# Designing a minibinder against Streptococcus ClpL

Our target was the ATP-dependent Clp protease ATP-binding subunit ClpL, from Streptococcus.

Target sequence: MTEDADKPELMDRLKPFFRPEFLNRFNAVIEFSHLTKEDLSKIVDLMLAEVNQTLAKKDIDLVVSQAAKDYITEEGYDEVMGVRPLRRVVEQEIRDKVTDFHLDHLDAKHLEADMEDGGLVIREKA

Starting binder: MDEEEIEEYFELAMDALQNQDGDYSLFIEDPDGTVYYIEFDAPSEEELEEIARGLARFMAAERER

Predicted starting complex, target first:
């Protein structure tokens, strides 16, 4: 006996609201109902993947250390506001800092975000 | 379904979708704190509106449960 009577998967619950041709174009659908530490980590990974897709258009790759990911997660999660600040933290700590670094290092293509002295820094990866 | 709530969700989804190039992805949080991540293959402008409307109706229906 189990209490995990199956909640229908997110895609199945989306079906009534979309034409079938739209459903085939959903590359990923993920629901985060309880915002566990595992969920927050996955959300950060997805946001950073989006940043990397943008950077790839400029021939730049960014590797984000686990310590930096943990910092972003801690700065972006608020018990009252949930994950809403998280996108802003990623924008401020990653997108803006990468842009500033790139403007000063136009030939740098392999970047790393890591933690130094309690702050997130961007540097060229060897 | 509450029309004001659906319009609020629609505006959130449209704003998120309009700030993308190429493939579209969005994080949208409903008032209950549930976060949805959804990734689409390059929709047209007309498809963006239809997608946002579908997402808004979905979120409103999920909240009523």
């Amino acid at each position: 006996m189990t209490e995990d009577a199956d909640k229908p998967e997110l895609m199945d619950r989306l079906k009534p609201f979309f034409r079938p041709e739209f459903l085939n174009r959903f590359n990923a659908v993920i629901e985060f109902s309880h915002l566990t530490k595992e969920d927050l980590s996955k959300i950060v990974d997805l946001m950073l993947a989006e940043v990397n897709q943008t950077l790839a258009k400029k021939d730049i790759d960014l590797v984000v250390s686990q310590a930096a990911k943990d910092y972003i997660t801690e700065e972006g999660y608020d018990e009252v506001m949930g994950v809403r600040p998280l996108r802003r933290v990623v924008e401020q700590e990653i997108r803006d800092k990468v842009t500033d670094f790139h403007l000063d290092h136009l030939d740098a293509k392999h970047l790393e975000a890591d933690m130094e002295d309690g702050g997130l820094v961007i540097r060229e990866k060897a | 379904m509450d029309e004001e709530e659906i319009e609020e969700y629609f505006e959130l989804a449209m704003d998120a979708l309009q700030n993308q190039d190429g493939d579209y992805s969005l994080f949208i949080e409903d008032p209950d704190g549930t976060v949805y991540y959804i990734e689409f293959d390059a929709p047209s402008e007309e498809e963006l509106e239809e997608i946002a409307r579908g997402l808004a109706r979905f979120m409103a229906a999920e909240r009523e449960r």

Every structure, gain, loss and tie described here was computed, and none was measured.

## 1. E29T

We began on the binder's first strand, where Glu29 formed a salt bridge with the target's Arg84. The calculation was indifferent to E29T. Threonine gave up the bridge and only grazed the target's Met81 and Val83, so that charge pair seemed dispensable. The starting binder remained the incumbent, our best design so far.

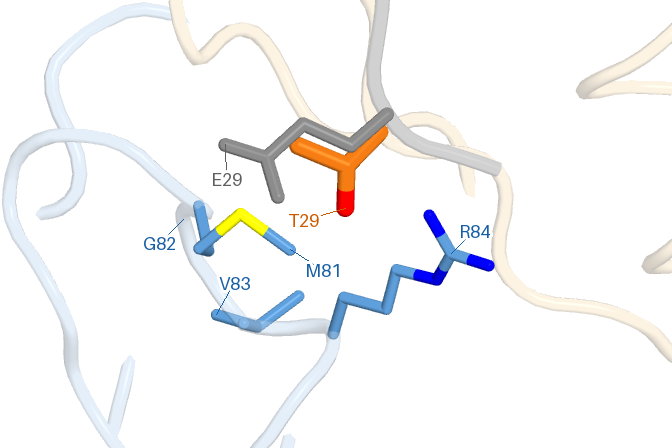
E29T is shown near the target's Met81, Val83 and Arg84, with the old side chain gray, the new one orange and target residues blue. These views use one predicted model apiece and draw its polar contacts as dashes; only those that persist from model to model count as bonds in the text.

## 2. Q20N

Q20N shortened a binder loop residue that had just brushed the target's Glu50. This design came out level with the incumbent and was set aside. Asparagine made no lasting contact, but there had probably been little to lose.

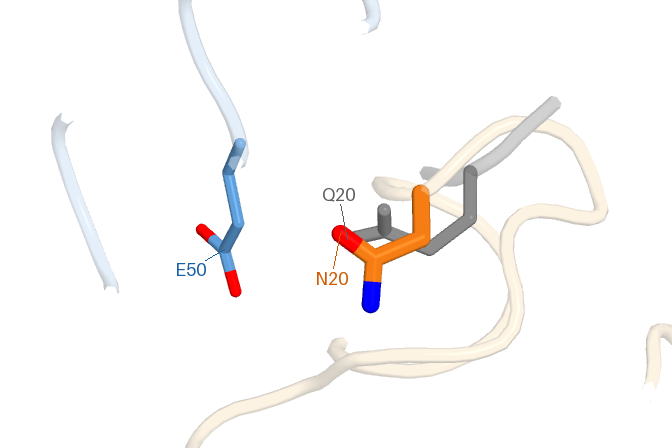
Q20N is shown with the target's Glu50.

## 3. A16E+F27L

Next came a pair. Ala16, in the binder's first helix, had no steady partner, while Phe27, on its first strand, rested against the target's Ile43 and Met47. The calculation favored A16E+F27L, which became the incumbent.

Glu16 now formed a salt bridge with the target's Arg87. Leu27 kept both old partners and added the target's Val83 and Leu86. A new charge pair and broader hydrophobic packing were both plausible reasons, but we could not divide the credit between them.

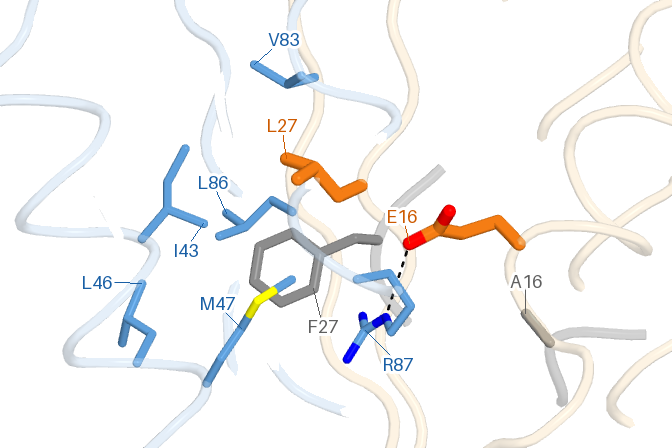
A16E+F27L is shown among the target's Ile43, Met47, Val83, Leu86 and Arg87.

## 4. G33Q+E47F

On the binder's second strand, Gly33 lightly touched the target's Phe32 and Ser33. In the second helix, Glu47 lay against the target's Phe22 and formed a salt bridge with its Arg25. Together, the replacements were neutral, and we kept neither.

Gln33 stayed peripheral. Phe47 packed against Phe22 and Arg25, while the binder's Asp41 picked up a salt bridge to that arginine, perhaps making up for the lost one.

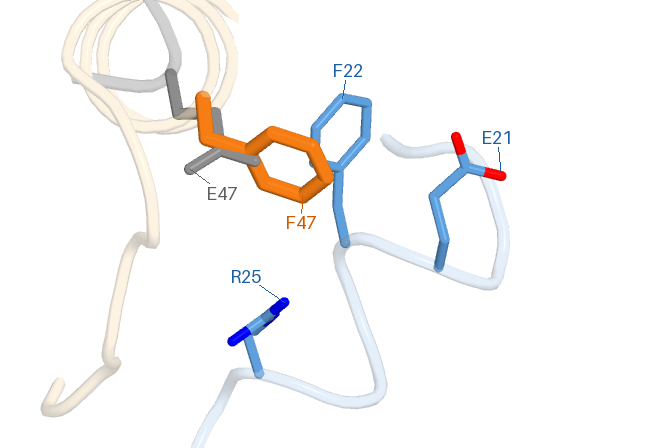
E47F is shown beside the target's Phe22 and Arg25.

## 5. I38L

Ile38, on the binder's second strand, contacted the target's Phe26 and Val29. Moving the side chain's branch with I38L made no real difference to the calculation, and the incumbent stayed. Leucine held Val29 but lost Phe26, which suggested some latitude in hydrophobic shape here.

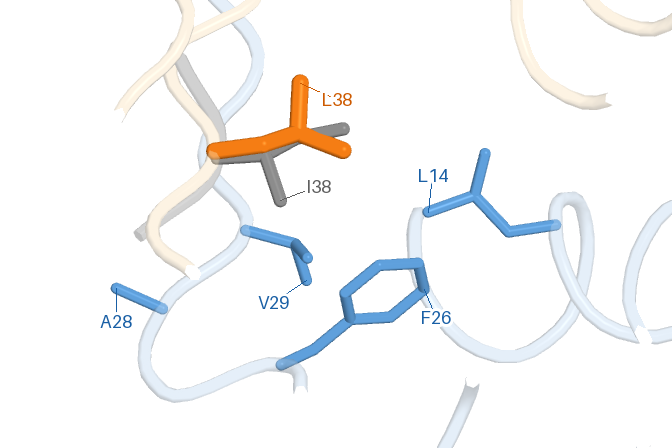
I38L is shown with the target's Phe26 and Val29.

## 6. Y37I+G54L

The binder's Tyr37 did two jobs: its backbone hydrogen-bonded to the target's Ile30, and its side chain packed against Ile30, Leu46 and Met47. Gly54, in the binder's second helix, hardly reached the target's Phe17 and Phe18. The calculation disfavored Y37I+G54L, so we dropped it.

Ile37 preserved the backbone bond but traded the tyrosine's packing for the target's Ile43. Leu54 gained the target's Phe18 and Phe22. Losing the ring may have been the cost, though this pair could not rule out crowding by the leucine.

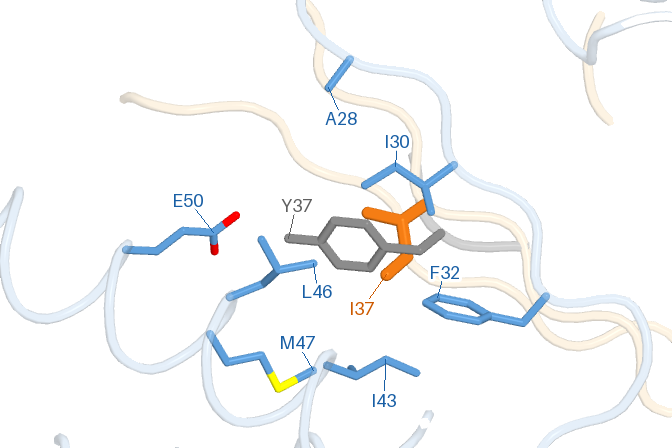
Y37I is shown among the target's Ile30, Ile43, Leu46 and Met47.

## 7. E39K

Farther along the second strand, the binder's Glu39 paired its backbone with the target's Asn27 and Ala28, and its negative charge lay close to the target's Glu50. What did reversing that charge do? The calculation found a tie, leaving the incumbent in place.

Lysine kept the backbone bonds and removed the like-charge pairing, but made no contact with Glu50. Apparently a positive charge alone was not enough.

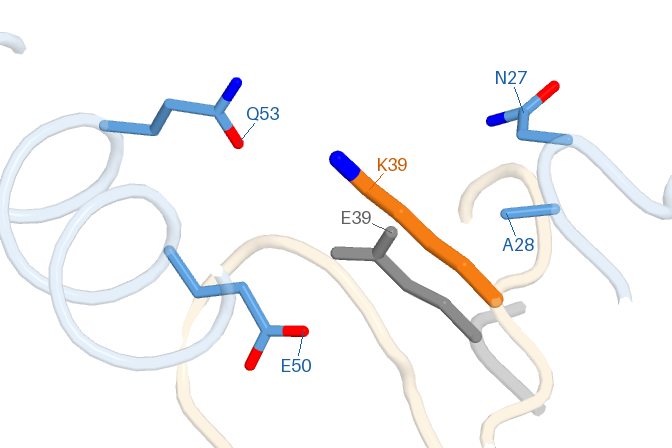
E39K is shown near the target's Asn27, Ala28 and Glu50.

## 8. V35K

Val35, on the same binder strand, made a backbone hydrogen bond with the target's Phe32 and nestled against Phe32, Leu35 and Val83. V35K was strongly disfavored by the calculation and discarded.

The backbone bond survived, but contact with Val83 did not. The likely problem was putting a charged group among hydrophobic residues with no acidic partner. Valine's branched shape also suits a strand.

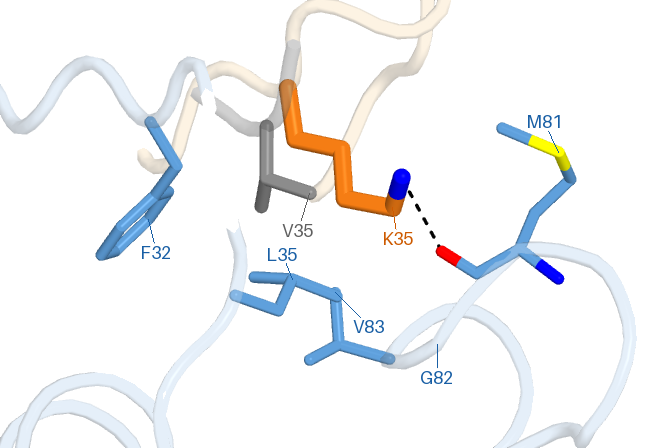
V35K is shown with the target's Phe32, Leu35 and Val83.

## 9. F40K+L55F

The binder's Phe40, on the second strand, leaned on the target's Phe26, and Leu55, in the second helix, skimmed the target's Phe18. This pair of replacements was disfavored, and the incumbent held.

Notice that both new residues touched more of the target: Lys40 reached Phe22, Arg25 and Phe26, and Phe55 reached Leu14, Phe18 and Phe26. But the lysine put a positive charge beside Arg25 and removed an aromatic pairing. That may have outweighed the added packing, although neither replacement was tried alone.

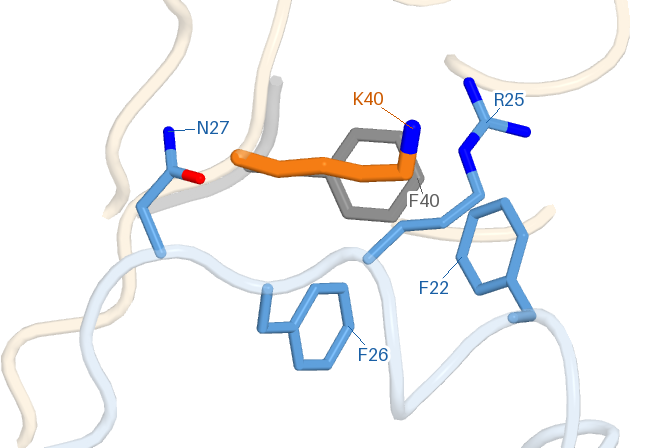
F40K is shown beside the target's Phe22, Arg25 and Phe26.

## 10. P43E

Pro43 sat in the binder loop after the second strand, in glancing contact with the target's Arg25. The calculation favored P43E, and we carried it forward.

Glutamate scarcely touched Arg25 either, and no salt bridge appeared between them. The binder's Asp41 gained a hydrogen bond to the target's Asn27, but that had also appeared in neutral and disfavored designs. General attraction to the arginine or a freer loop might have helped; the contacts did not settle it.

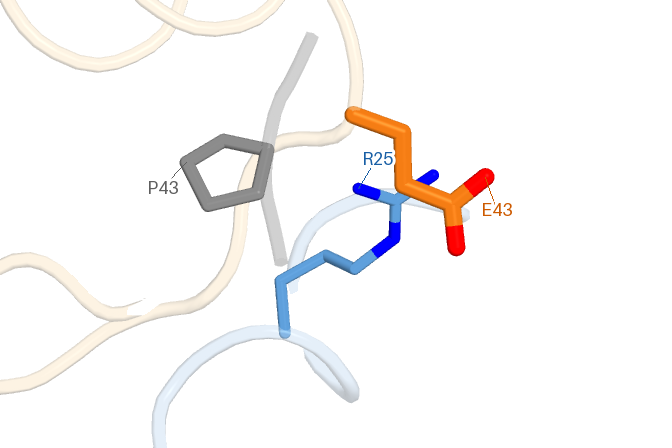
P43E is shown with the target's Arg25, the old binder laid onto the new pose.

## 11. D41E

At the end of the binder's second strand, Asp41 hydrogen-bonded to the target's Asn27 and paired its backbone with the target's Arg25. Lengthening it to glutamate was neither favored nor disfavored, so aspartate stayed. Both interactions persisted, suggesting room for either acid.

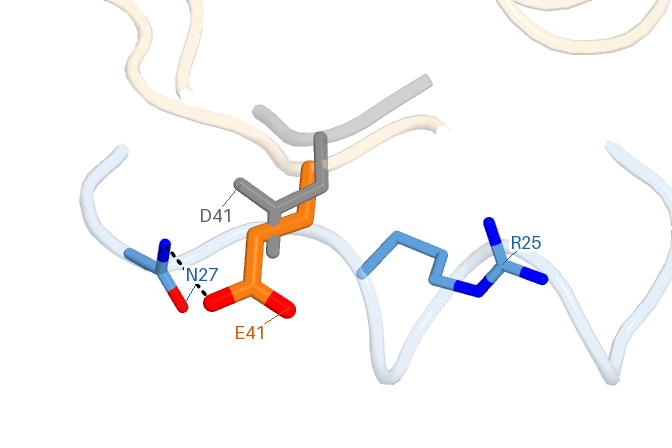
D41E is shown with the target's Arg25 and Asn27.

## 12. D32N

Asp32, in the loop between the binder's strands, had no persistent contact with the target. D32N was favored by the calculation and gave us a new incumbent.

Asparagine made no steady contact either. Nearby, the binder's Thr34 gained the target's Ser33, while its Glu29 lost the target's Val83 and its Val35 lost the target's Leu35. These shifts offered no clear explanation. Removing a charge or adjusting the turn may have acted indirectly.

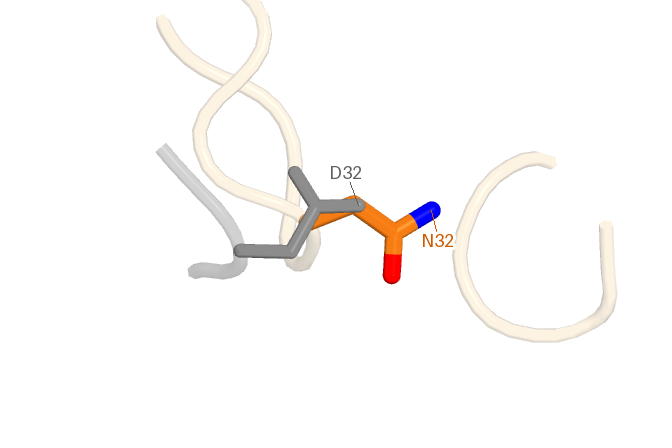
D32N is shown with no target residue close enough to be drawn.

## 13. E39D

In this incumbent, the binder's Glu39 retained its backbone bonds to the target's Asn27 and Ala28 and packed against Ala28. With E39D, the calculation saw essentially no change, and we kept glutamate. Aspartate added a hydrogen bond to Asn27 but had a like charge nearby in the target's Glu50, so the effects may have canceled.

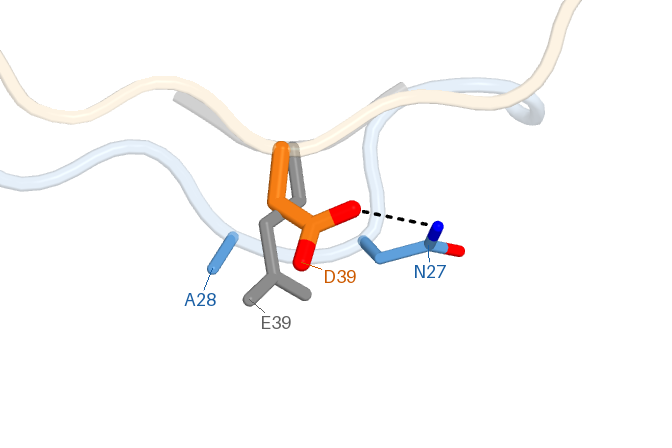
E39D is shown next to the target's Asn27 and Ala28.

## 14. Y37V

We returned to the binder's Tyr37, now packed against the target's Ile30 and Leu46, and replaced it alone. The calculation disfavored Y37V, and tyrosine stayed.

Valine maintained the backbone bond to Ile30 but lost the side-chain packing. Strand pairing thus seemed to be only part of this position's value, with the large ring providing reach that a short side chain lacked.

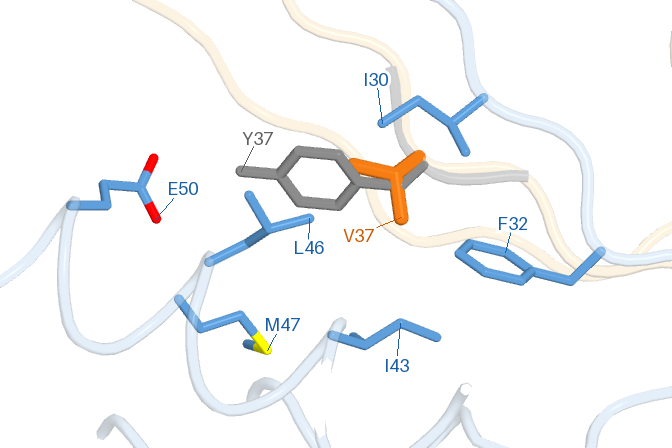
Y37V is shown among the target's Ile30, Leu46 and Glu50.

## 15. L27E+E50R

The binder's Leu27 sat against the target's Ile43, Val83 and Leu86. The binder's own Glu50, in its second helix, formed a salt bridge with the target's Arg19 and touched its Phe22. L27E+E50R was heavily disfavored and went no further.

Glu27 found a salt bridge with the target's Arg87, but lost Ile43 and Leu86 and brought a charge against the target's Met47 and Val83. Arg50 faced Arg19 with a like charge. Either mismatch, or both, could have accounted for the result.

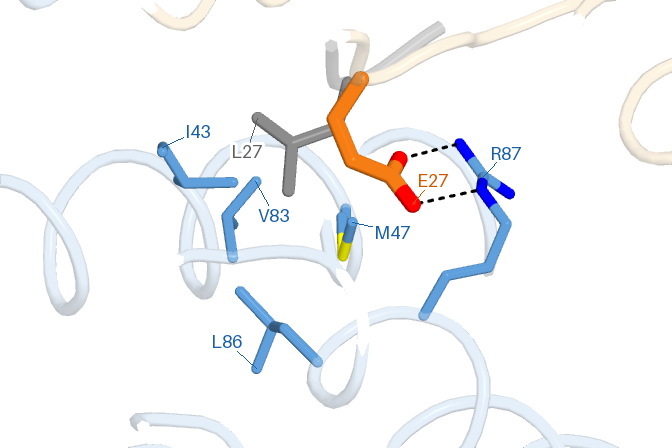
L27E is shown with the target's Ile43, Met47, Val83, Leu86 and Arg87.

## 16. E39R

The binder's Glu39, still paired with the target's Asn27 and Ala28, was next replaced by arginine. This design was favored by the calculation and took over as incumbent.

Arg39 kept the backbone bonds and packed against the target's Asn27, Ala28 and Glu50. The binder's Tyr37 also gained packing and a hydrogen bond with that glutamate. Since lysine had been neutral in an earlier incumbent, arginine's reach and broad, flat tip were a likelier explanation than charge alone.

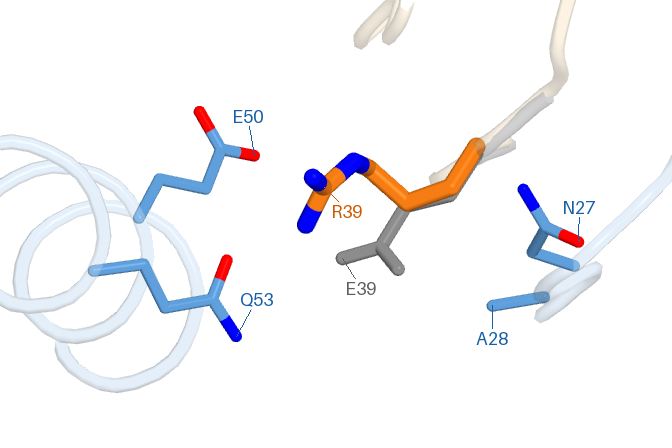
E39R is shown with the target's Asn27, Ala28 and Glu50.

## 17. F58R

Phe58, in the binder's second helix, lay among the target's Leu10, Arg13, Leu14 and Phe17. The calculation disfavored F58R by a wide margin, so phenylalanine remained.

Arginine formed a salt bridge with the target's Glu31, but lost Leu10 and placed its charge near Arg13. The bridge probably could not repay the repulsion and the loss of a ring from this largely hydrophobic patch.

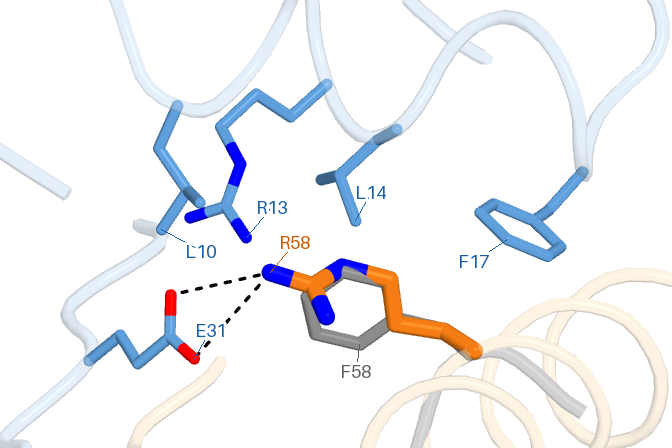
F58R is shown among the target's Leu10, Arg13, Leu14, Phe17 and Glu31.

## 18. Y36W+Y37A

Here two neighbors on the binder's second strand changed together. Tyr36 touched the target's Leu10 and Glu31, while Tyr37 packed against the target's Ile30, Leu46 and Glu50, hydrogen-bonding to the last. The pair was sharply disfavored, and the incumbent stood.

Trp36 gained a hydrogen bond to Glu31 but lost Leu10. Ala37 retained only its backbone bond to Ile30, and the binder's Arg39 lost the target's Asn27 and Glu50 as packing partners. This fitted the earlier cost of shrinking Tyr37, though tryptophan may have contributed too.

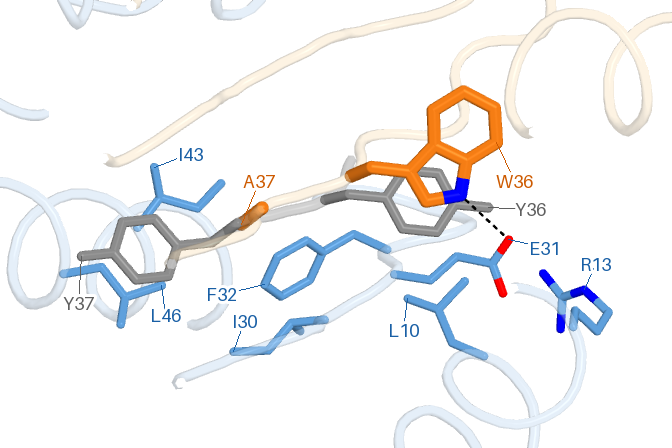
Y36W+Y37A is shown with the target's Leu10, Ile30, Glu31 and Leu46.

## The final binder and what ClpL wants

Design 16 was the best overall, carrying A16E+F27L+D32N+E39R+P43E. The calculation strongly favored it over the starting binder, and its interface was predicted with confidence.

Final binder: MDEEEIEEYFELAMDELQNQDGDYSLLIEDPNGTVYYIRFDAESEEELEEIARGLARFMAAERER

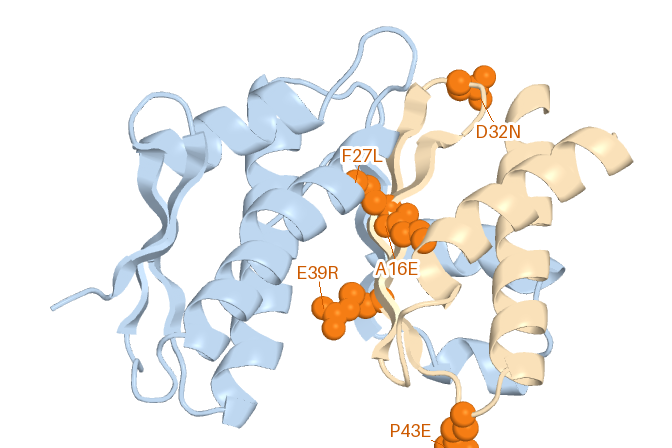
The final complex is shown with the target pale blue, the binder pale orange and the side chains that differ from the start as orange spheres.

The predictions favor a binder strand that pairs with the target's backbone from Arg25 to Phe32, with side chains matched to the surface alongside. Binder position 35 suits a compact hydrophobic residue such as valine. Position 37 suits tyrosine, which reaches the target's Ile30, Leu46 and Glu50, and position 39 suits arginine, which reaches that same glutamate.

They also favor hydrophobic cover on either side: the binder's Leu27 against the target's Ile43, Val83 and Leu86, and its Phe58 against the target's Leu10, Leu14 and Phe17. The binder's Phe40, Ile51 and Leu55 cover further target phenylalanines. Around these patches, the binder's Glu16, Glu47, Glu50 and Glu62 meet the target's Arg87, Arg25, Arg19 and Arg13, respectively, though none was tested alone. Asn32 and Glu43 are favored in the binder's loops for less clear reasons.

The predictions argue against shrinking the binder's Tyr37, putting charges into hydrophobic patches, or pointing positive side chains at the target's arginines. A new salt bridge did not rescue the designs that gave up hydrophobic packing to make it.